Mutations in an antibody Fv modelled against a HicA family toxin

A helical arginine, met by two antibody glutamates and several nonpolar side chains, distinguished the site on the target, a type II toxin-antitoxin system HicA family toxin from Candidatus Paceibacterota.

Target sequence: MGNLPRKRKKILAVLECLGFVLDVGTGRGGHYKYRHPSRVPIVDNQRPFIMVPRHDFEHGNLHQIIERELMCFGFSKKEIKDCC

Starting Fv: VH: QVQLQQPGAELVMPGASVKLSCKASGYTFTNSFMHWVKQRPGEGLEWIGEIFVVLGWTNDNQKFKGKATLTVDKSSSTAYMQLSSLTSEDSAVYYCAREQMGEHFTLAMDYWGQGTSVTVSS VL: DIQMTQSPSSLSASLGGKVTITCKASQDIDDSLAWYQHKPGKGPRLLIHYADTLFPGIPSRFSGSGSGRDYSFSISNLEPVDIATYYCLQVDDPWTFGAGTKLELK

In silico complex, binder last:
């Protein structure tokens, strides 16, 4: 059961609730870049940021990709759900 | 090359338990989920559950709660599934399958073992 | 739980031909769907993920399409090695396979 909402605006709210902060200096190429000030990836091939499209549109599996990325930062499914 | 090595067959008694192994090689084991899938003779594929290898966190299909227990041994790059209280309904082929995590997510089971055939005898 | 209805359960086609298999989900799955080939005695083989994206090394005669609840998988220019059972998989929780389609050649 996927825990993340599908809409971009709601995904951003979840990231902020989990403590991610927008990186205003590096978010280019049609995406915002979100970094966590105190969590580092626990999977060594995970980028230390999460990309979210700048435009409000619904794409297929974005929410599932971001949920998997959040787990790569060590967030449990319960922690993610608590911010939804 | 990614490989998941499973024993070919297990013959077990009703009421017993069995622990199935899945030895991974050719990739970083902790960069993955390991999934388990059941197939009874003449039937389709059924998802049992997943384990996030780096933390050992599991998410099981509720149908298999109390039946299947997923674990990993990171030092040997081996995933395990224990099946308990075996009955004839547990006679099946059991597959392990990898889901790659990190920058190249698949959101799919991209590489599979060849399966272990479990036969629960009377 | 999401139900996957895969059709047909079996089909027979000629070498060099084209076949199409469908999967319908009980709710919108947002392209979170994979297609697998399964031959007896082997582990399943991932062909397509994200509904329409070929997995590396898979020939372009395999294709996928669809959105929402309705998804299709096609094989063109059929070869003898394509004799197998094909499954769709939706990758939400719990992950759910379609019932499978057995492909035979005439």
């Amino acid at each position: 059961m996927g825990n993340l909402p599908r809409k971009r605006k709601k995904i951003l709210a979840v990231l902020e609730c989990l403590g991610f902060v927008l990186d205003v200096g590096t978010g280019r190429g049609g995406h915002y870049k979100y970094r966590h000030p105190s969590r580092v990836p626990i999977v060594d091939n995970q980028r230390p940021f999460i990309m979210v499209p700048r435009h409000d549109f619904e794409h297929g599996n974005l929410h599932q990709i971001i949920e998997r990325e959040l787990m790569c930062f060590g967030f449990s499914k319960k922690e993610i759900k608590d911010c939804c | 090359q990614v490989q998941l090595q499973q024993p070919g067959a297990e013959l077990v008694m009703p009421g017993a338990s069995v622990k199935l192994s899945c030895k991974a090689s050719g990739y970083t084991f902790t960069n993955s989920f390991m999934h388990w899938v059941k197939q009874r003779p003449g039937e389709g594929l059924e998802w049992i559950g997943e384990i996030f290898v780096v933390l050992g966190w599991t998410n099981d299909n509720q149908k298999f709660k109390g039946k299947a227990t997923l674990t990993v041994d990171k030092s040997s790059s081996t995933a395990y599934m224990q099946l308990s209280s075996l009955t004839s309904e547990d006679s099946a082929v059991y597959y392990c399958a990898r889901e790659q995590m990190g920058e190249h997510f698949t959101l799919a089971m991209d590489y599979w073992g060849q399966g272990t055939s479990v036969t629960v005898s009377s | 739980d999401i139900q996957m209805t895969q059709s047909p359960s079996s089909l027979s086609a000629s070498l060099g031909g084209k076949v199409t298999i469908t999967c319908k989900a009980s709710q919108d799955i947002d392209d979170s769907l994979a297609w697998y080939q399964h031959k007896p005695g082997k582990g399943p083989r991932l062909l397509i993920h994200y509904a329409d994206t070929l997995f590396p090394g898979i020939p372009s005669r395999f294709s996928g399409s669809g959105s929402g609840r309705d998804y299709s998988f096609s094989i063109s220019n059929l070869e003898p090695v394509d004799i197998a059972t094909y499954y769709c998989l939706q990758v939400d929780d719990p992950w759910t396979f379609g019932a499978g389609t057995k492909l035979e050649l005439k």

All structures and binding effects were computed rather than measured. Numbering is sequential along each chain. Antibody residues are marked HC (heavy chain) or LC (light chain), and unmarked residues, such as that arginine, R68, belong to the target. Each mutant was compared with the parent sequence, the best design at that point.

(1) HC N31M and HC H35E replaced an asparagine that contacted V43 and N45 and hydrogen-bonded to D44, and a histidine that grazed R68. Predictions placed the mutant far below the parent sequence. No reliable binding geometry emerged, although methionine's inability to reproduce the asparagine's hydrogen bonds may have contributed.

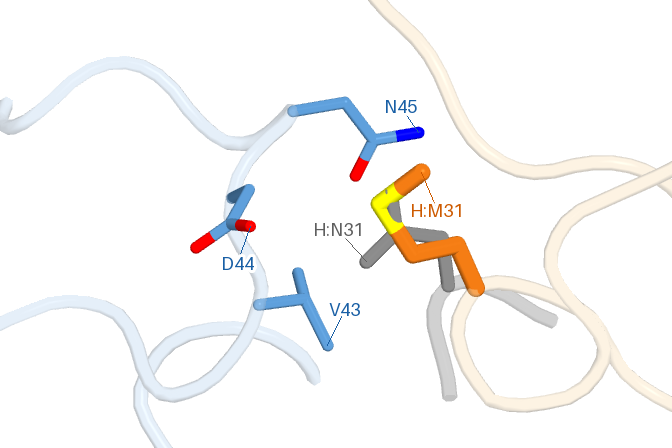
HC N31M beside V43, D44 and N45, with the old side chain gray, the new one orange and target residues blue. These views use one predicted model apiece and draw its polar contacts as dashes; some don't hold up in repeat predictions, and the text doesn't count them.

(2) HC F52G and LC Y50G changed rings that lay against I42, V43 and M71, and against N61, respectively. The pair made for a much worse predicted binder. The complex could not be modelled with confidence, plausibly because glycine left both surfaces uncovered.

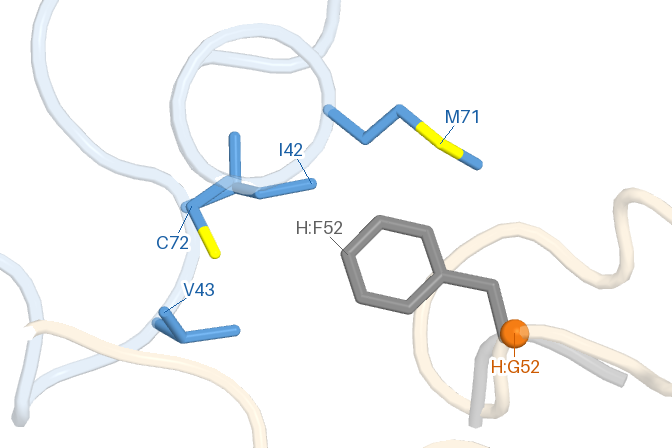
HC F52G with I42, V43, M71 and C72.

(3) HC W57F altered a tryptophan covering G74, F75 and S76, while LC D30Y replaced an aspartate that paired with R6, touched G60 and H63, and shared a backbone hydrogen bond with N61. With both in place, the modelled binder roughly matched the parent sequence, which was retained. LC Y30 rested on R6 and H63, and HC F57 reached only S76, so opposing effects may have cancelled.

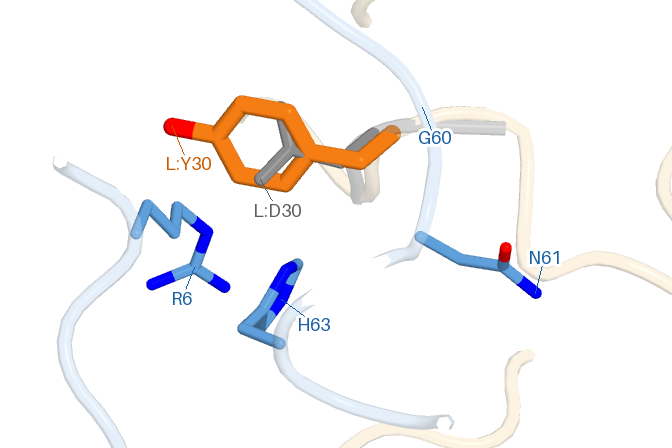
LC D30Y with R6, G60, N61 and H63.

(4) LC D28T, at a residue whose backbone bonded to R6, accompanied LC D30Y, at the aspartate salt-bridged to R6. Together they raised predicted affinity, and the mutant became the parent sequence. LC T28 made no stable contact, while LC Y30 again lay against R6 and H63. A ring may suit these flat side chains better than a carboxylate, although neither mutation was tested alone.

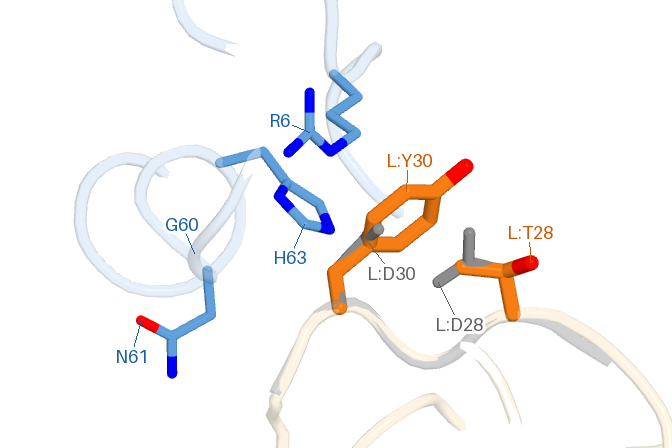
LC D30Y and LC D28T near R6, G60, N61 and H63.

(5) HC F52Y, LC Y30N and LC D31S changed the ring on I42, V43 and M71, the ring on R6 and H63, and an aspartate skimming H59 to N61. Predicted recognition was far poorer than in the parent sequence. HC Y52 bonded to the M71 backbone but left V43, LC N30 contacted only G60, and LC S31 grazed N61. Lost packing probably outweighed the added hydrogen bond.

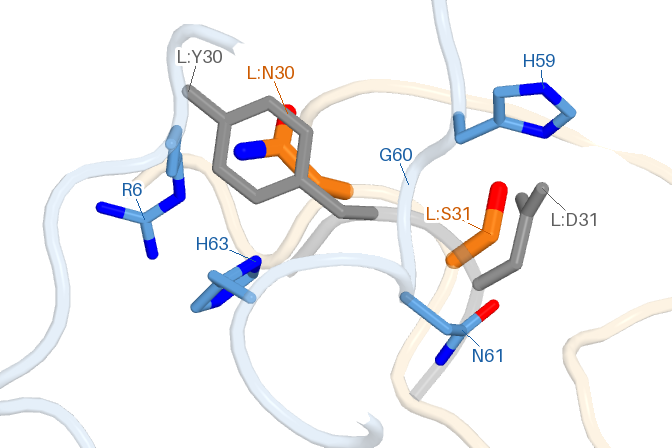
LC Y30N and LC D31S with R6, H59, G60, N61 and H63.

(6) HC G102E, HC L107F and LC Y50I replaced a glycine lightly touching V43, N45, Q46 and C72, a leucine on Q64 and I65, and the tyrosine on N61. All told, the mutant was predicted to bind more weakly. HC F107 additionally reached R68, but HC E102 only brushed N45, LC I50 disengaged, and HC M101 left R68 and C72. These losses apparently exceeded the gain.

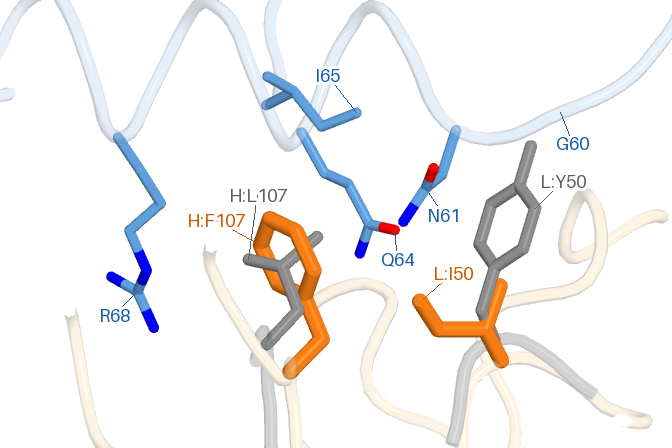
HC L107F and LC Y50I with N61, Q64, I65 and R68.

(7) LC D31S and LC S32H altered the aspartate bordering H59 to N61 and a serine hydrogen-bonded to Q64. Computation put this mutant well below the parent sequence. LC S31 had no lasting contact, while LC H32 kept the bond and pressed against N61 and Q64. Its bulk may have disturbed the neighbouring HC CDR3 loop, where HC E103 lost its bond to N45 and HC L107 left I65.

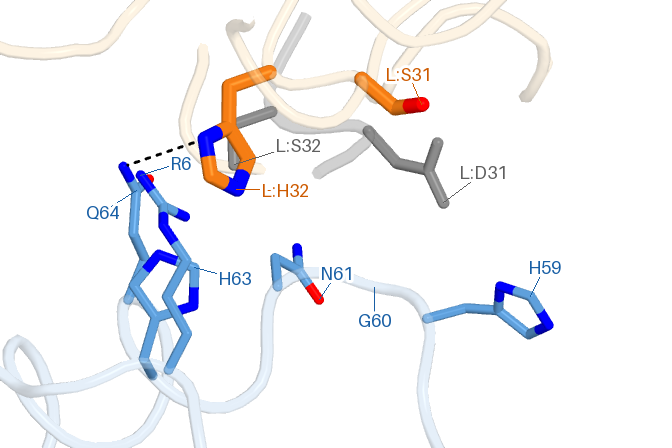
LC S32H and LC D31S with H59, G60, N61, H63 and Q64.

(8) HC N31S changed the asparagine contacting V43 and the D44 backbone, and LC D52S changed a residue without a stable contact. The result was an essentially unchanged predicted binder, and neither mutation was kept. HC S31 preserved the bond to D44 without packing against V43, suggesting that a small polar side chain sufficed.

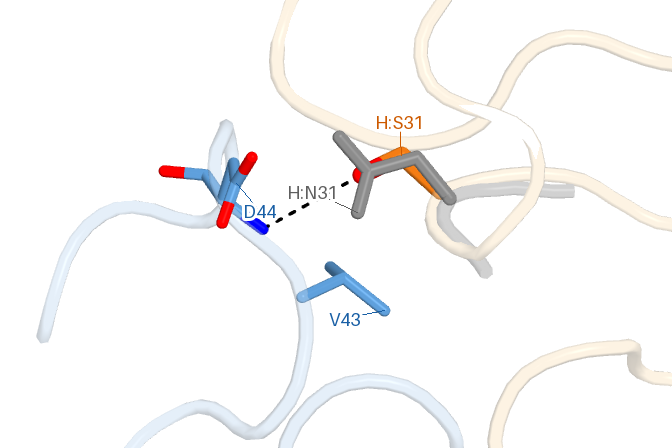
HC N31S beside V43 and D44.

(9) HC E99D shortened an acid paired with R68, and HC L107F enlarged the leucine on Q64 and I65. With these mutations, the modelled binder performed about as well as the parent sequence, which stayed. HC D99 held its salt bridge and HC F107 added contact with R68, but HC E50 lost its own bridge to that arginine, perhaps an even exchange.

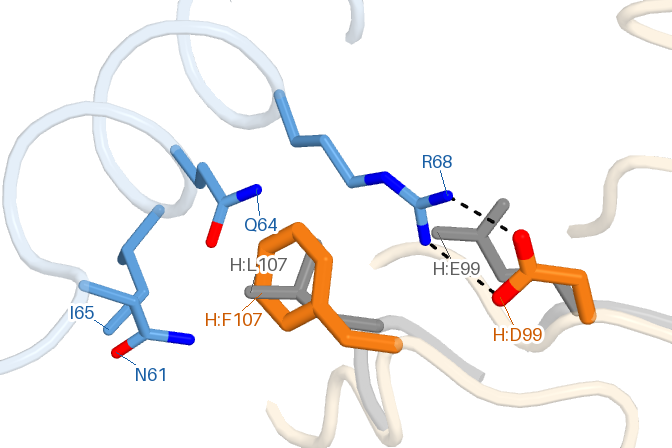
HC L107F and HC E99D with Q64, I65 and R68.

(10) HC L55V, HC H104D and LC V91T replaced a leucine on I42, a histidine without a steady partner, and a valine whose backbone bonded to Q64. The combination increased computed affinity and was carried forward. HC V55 only grazed I42, HC D104 remained unengaged, and LC T91 kept the bond. Nearby, HC F52 gained C72 and HC F105 exchanged C72 for I65, but the contacts did not clearly explain the improvement.

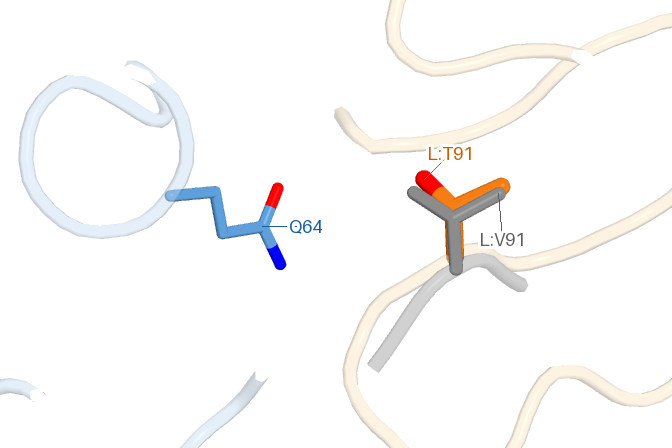
LC V91T beside Q64.

(11) LC D31N and LC Y50W changed an aspartate brushing G60 and the tyrosine on G60 and N61. Modelled recognition was poorer than in the parent sequence. LC N31 made no stable contact, and LC W50 covered N61 and I65. The larger ring may have nudged the interface, since hydrogen bonds from HC N31 to D44 and HC M101 to N45 were lost.

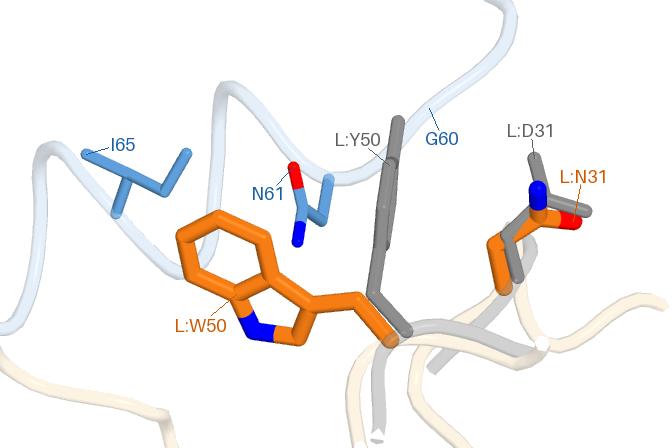
LC Y50W and LC D31N with G60, N61 and I65.

(12) HC F105M replaced a ring against I65, R68 and E69, and LC D92G replaced an aspartate then hydrogen-bonded to Q64. Overall, the mutant was predicted to bind more strongly and became the parent sequence. HC M105 retained I65 and R68, LC G92 skimmed M1, and LC S32 gained a bond to N61 as LC T91 lost its bond to Q64. Flexibility at either mutated position may have eased the fit against the helix.

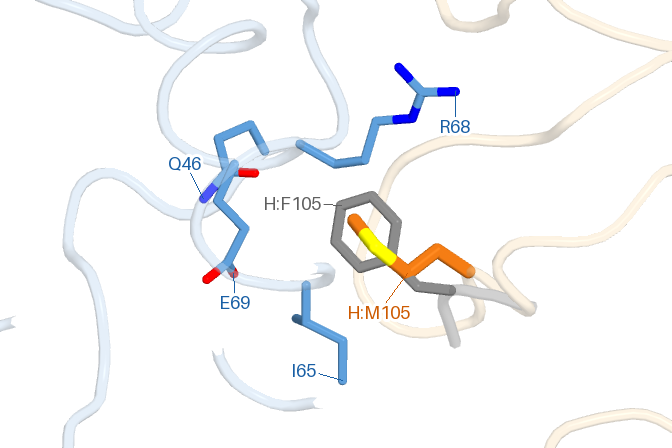
HC F105M with Q46, I65, R68 and E69.

(13) HC T30D, HC W57M and LC Y50V altered a threonine grazing V43, the tryptophan across G74 to S76, and the tyrosine on G60 and N61. The prediction fell far below that for the parent sequence. HC D30 remained marginal, HC M57 held only S76, and LC V50 scarcely reached N61. Broad rings probably covered these glycine-containing loops better than aliphatic side chains could.

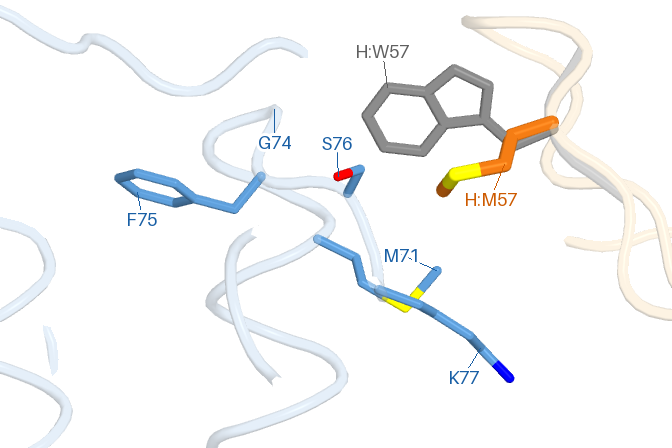
HC W57M with M71, G74, F75, S76 and K77.

(14) HC V54L and HC L107N replaced a valine on I42 and V43 and the leucine on Q64, I65 and R68. They made for a much worse modelled binder. HC L54 kept only I42, and HC N107 barely reached Q64. A polar amide was probably a poor substitute for leucine against the helix, though either mutation could have contributed.

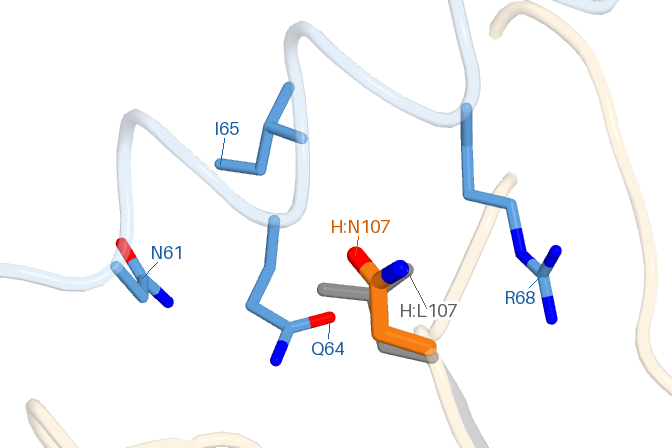
HC L107N with N61, Q64, I65 and R68.

(15) HC F52L changed the ring spanning I42, V43, M71 and C72, and HC L107Q changed the leucine on Q64, I65 and R68. With both present, the binder was predicted to underperform the parent sequence by a wide margin. The antibody shifted, leaving HC L52 on M71 and HC Q107 on I65 alone, while HC M101 lost its contacts. The original pair had likely helped seat the heavy chain.

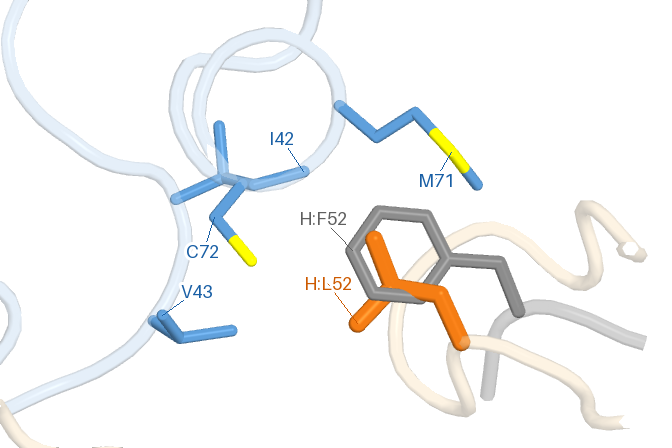
HC F52L with I42, V43, M71 and C72.

(16) LC Y30F and LC D93L replaced the tyrosine on R6 and H63 and an aspartate salt-bridged to K77. They sharply lowered predicted affinity. In an altered pose, LC F30 lay against F57, G60 and L62, LC L93 engaged Q64, and HC M101 again lost its contacts. The hydroxyl, the salt bridge or both may have maintained the earlier orientation.

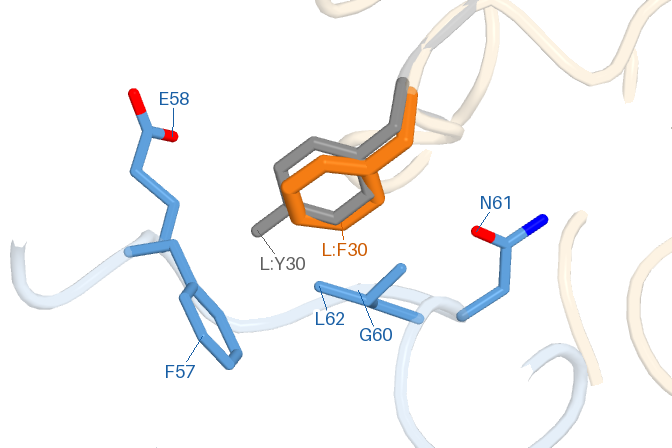
LC Y30F near F57, G60 and L62, with the old binder superimposed on the new pose.

(17) HC M101D changed a methionine that lay against R68 and C72 and bonded through its backbone to N45, while LC S32Q changed the serine bonded to N61 and Q64. Taken together, they were predicted to weaken binding greatly. No dependable pose was obtained, so burial of a charge and crowding by glutamine remained only possible explanations.

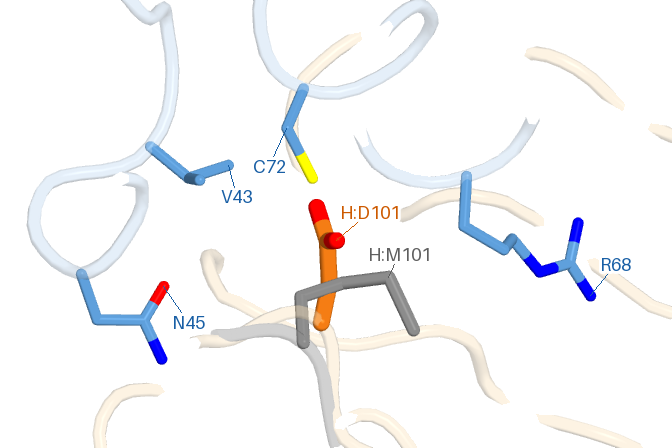
HC M101D superimposed on the earlier design's pose, with V43, N45, R68 and C72.

The best design was mutant 12, predicted to bind far better than the starting Fv. It carried HC L55V, HC H104D, HC F105M, LC D28T, LC D30Y, LC V91T and LC D92G.

Final sequence: VH: QVQLQQPGAELVMPGASVKLSCKASGYTFTNSFMHWVKQRPGEGLEWIGEIFVVVGWTNDNQKFKGKATLTVDKSSSTAYMQLSSLTSEDSAVYYCAREQMGEDMTLAMDYWGQGTSVTVSS VL: DIQMTQSPSSLSASLGGKVTITCKASQTIYDSLAWYQHKPGKGPRLLIHYADTLFPGIPSRFSGSGSGRDYSFSISNLEPVDIATYYCLQTGDPWTFGAGTKLELK

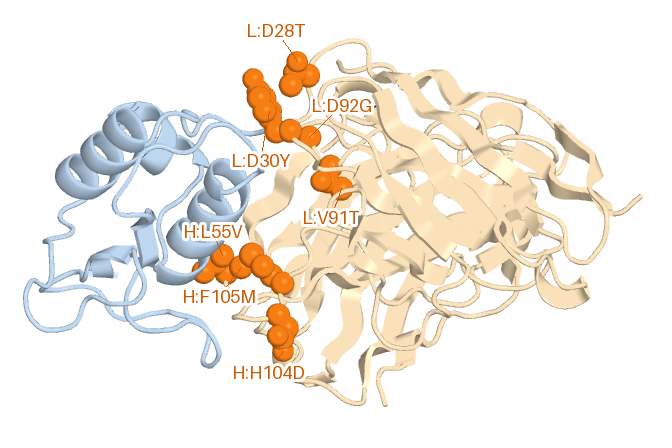
The final complex, with the target pale blue, the binder pale orange and side chains differing from the start as orange spheres.

The predictions favored surrounding R68 with acids at HC 50 and HC 99 and nonpolar side chains at HC 33, HC 101, HC 105 and HC 107. Rings covered the flanking surfaces: HC F52, alongside HC V54, on the hydrophobic patch around I42, HC W57 on G74 to S76, LC Y50 on G60 and N61, and LC Y30 on R6 and H63. Small polar residues at HC 31 and LC 32 supplied hydrogen bonds, while HC E103 and LC D93 paired with R47 and K77.

Because mutations always came in groups, individual preferences remained inferences. Within that limit, the predictions favored keeping HC F52, LC Y30, LC D31, LC Y50 and LC D93, and avoiding amides at HC 107, an acid at HC 101 and larger side chains at LC 32.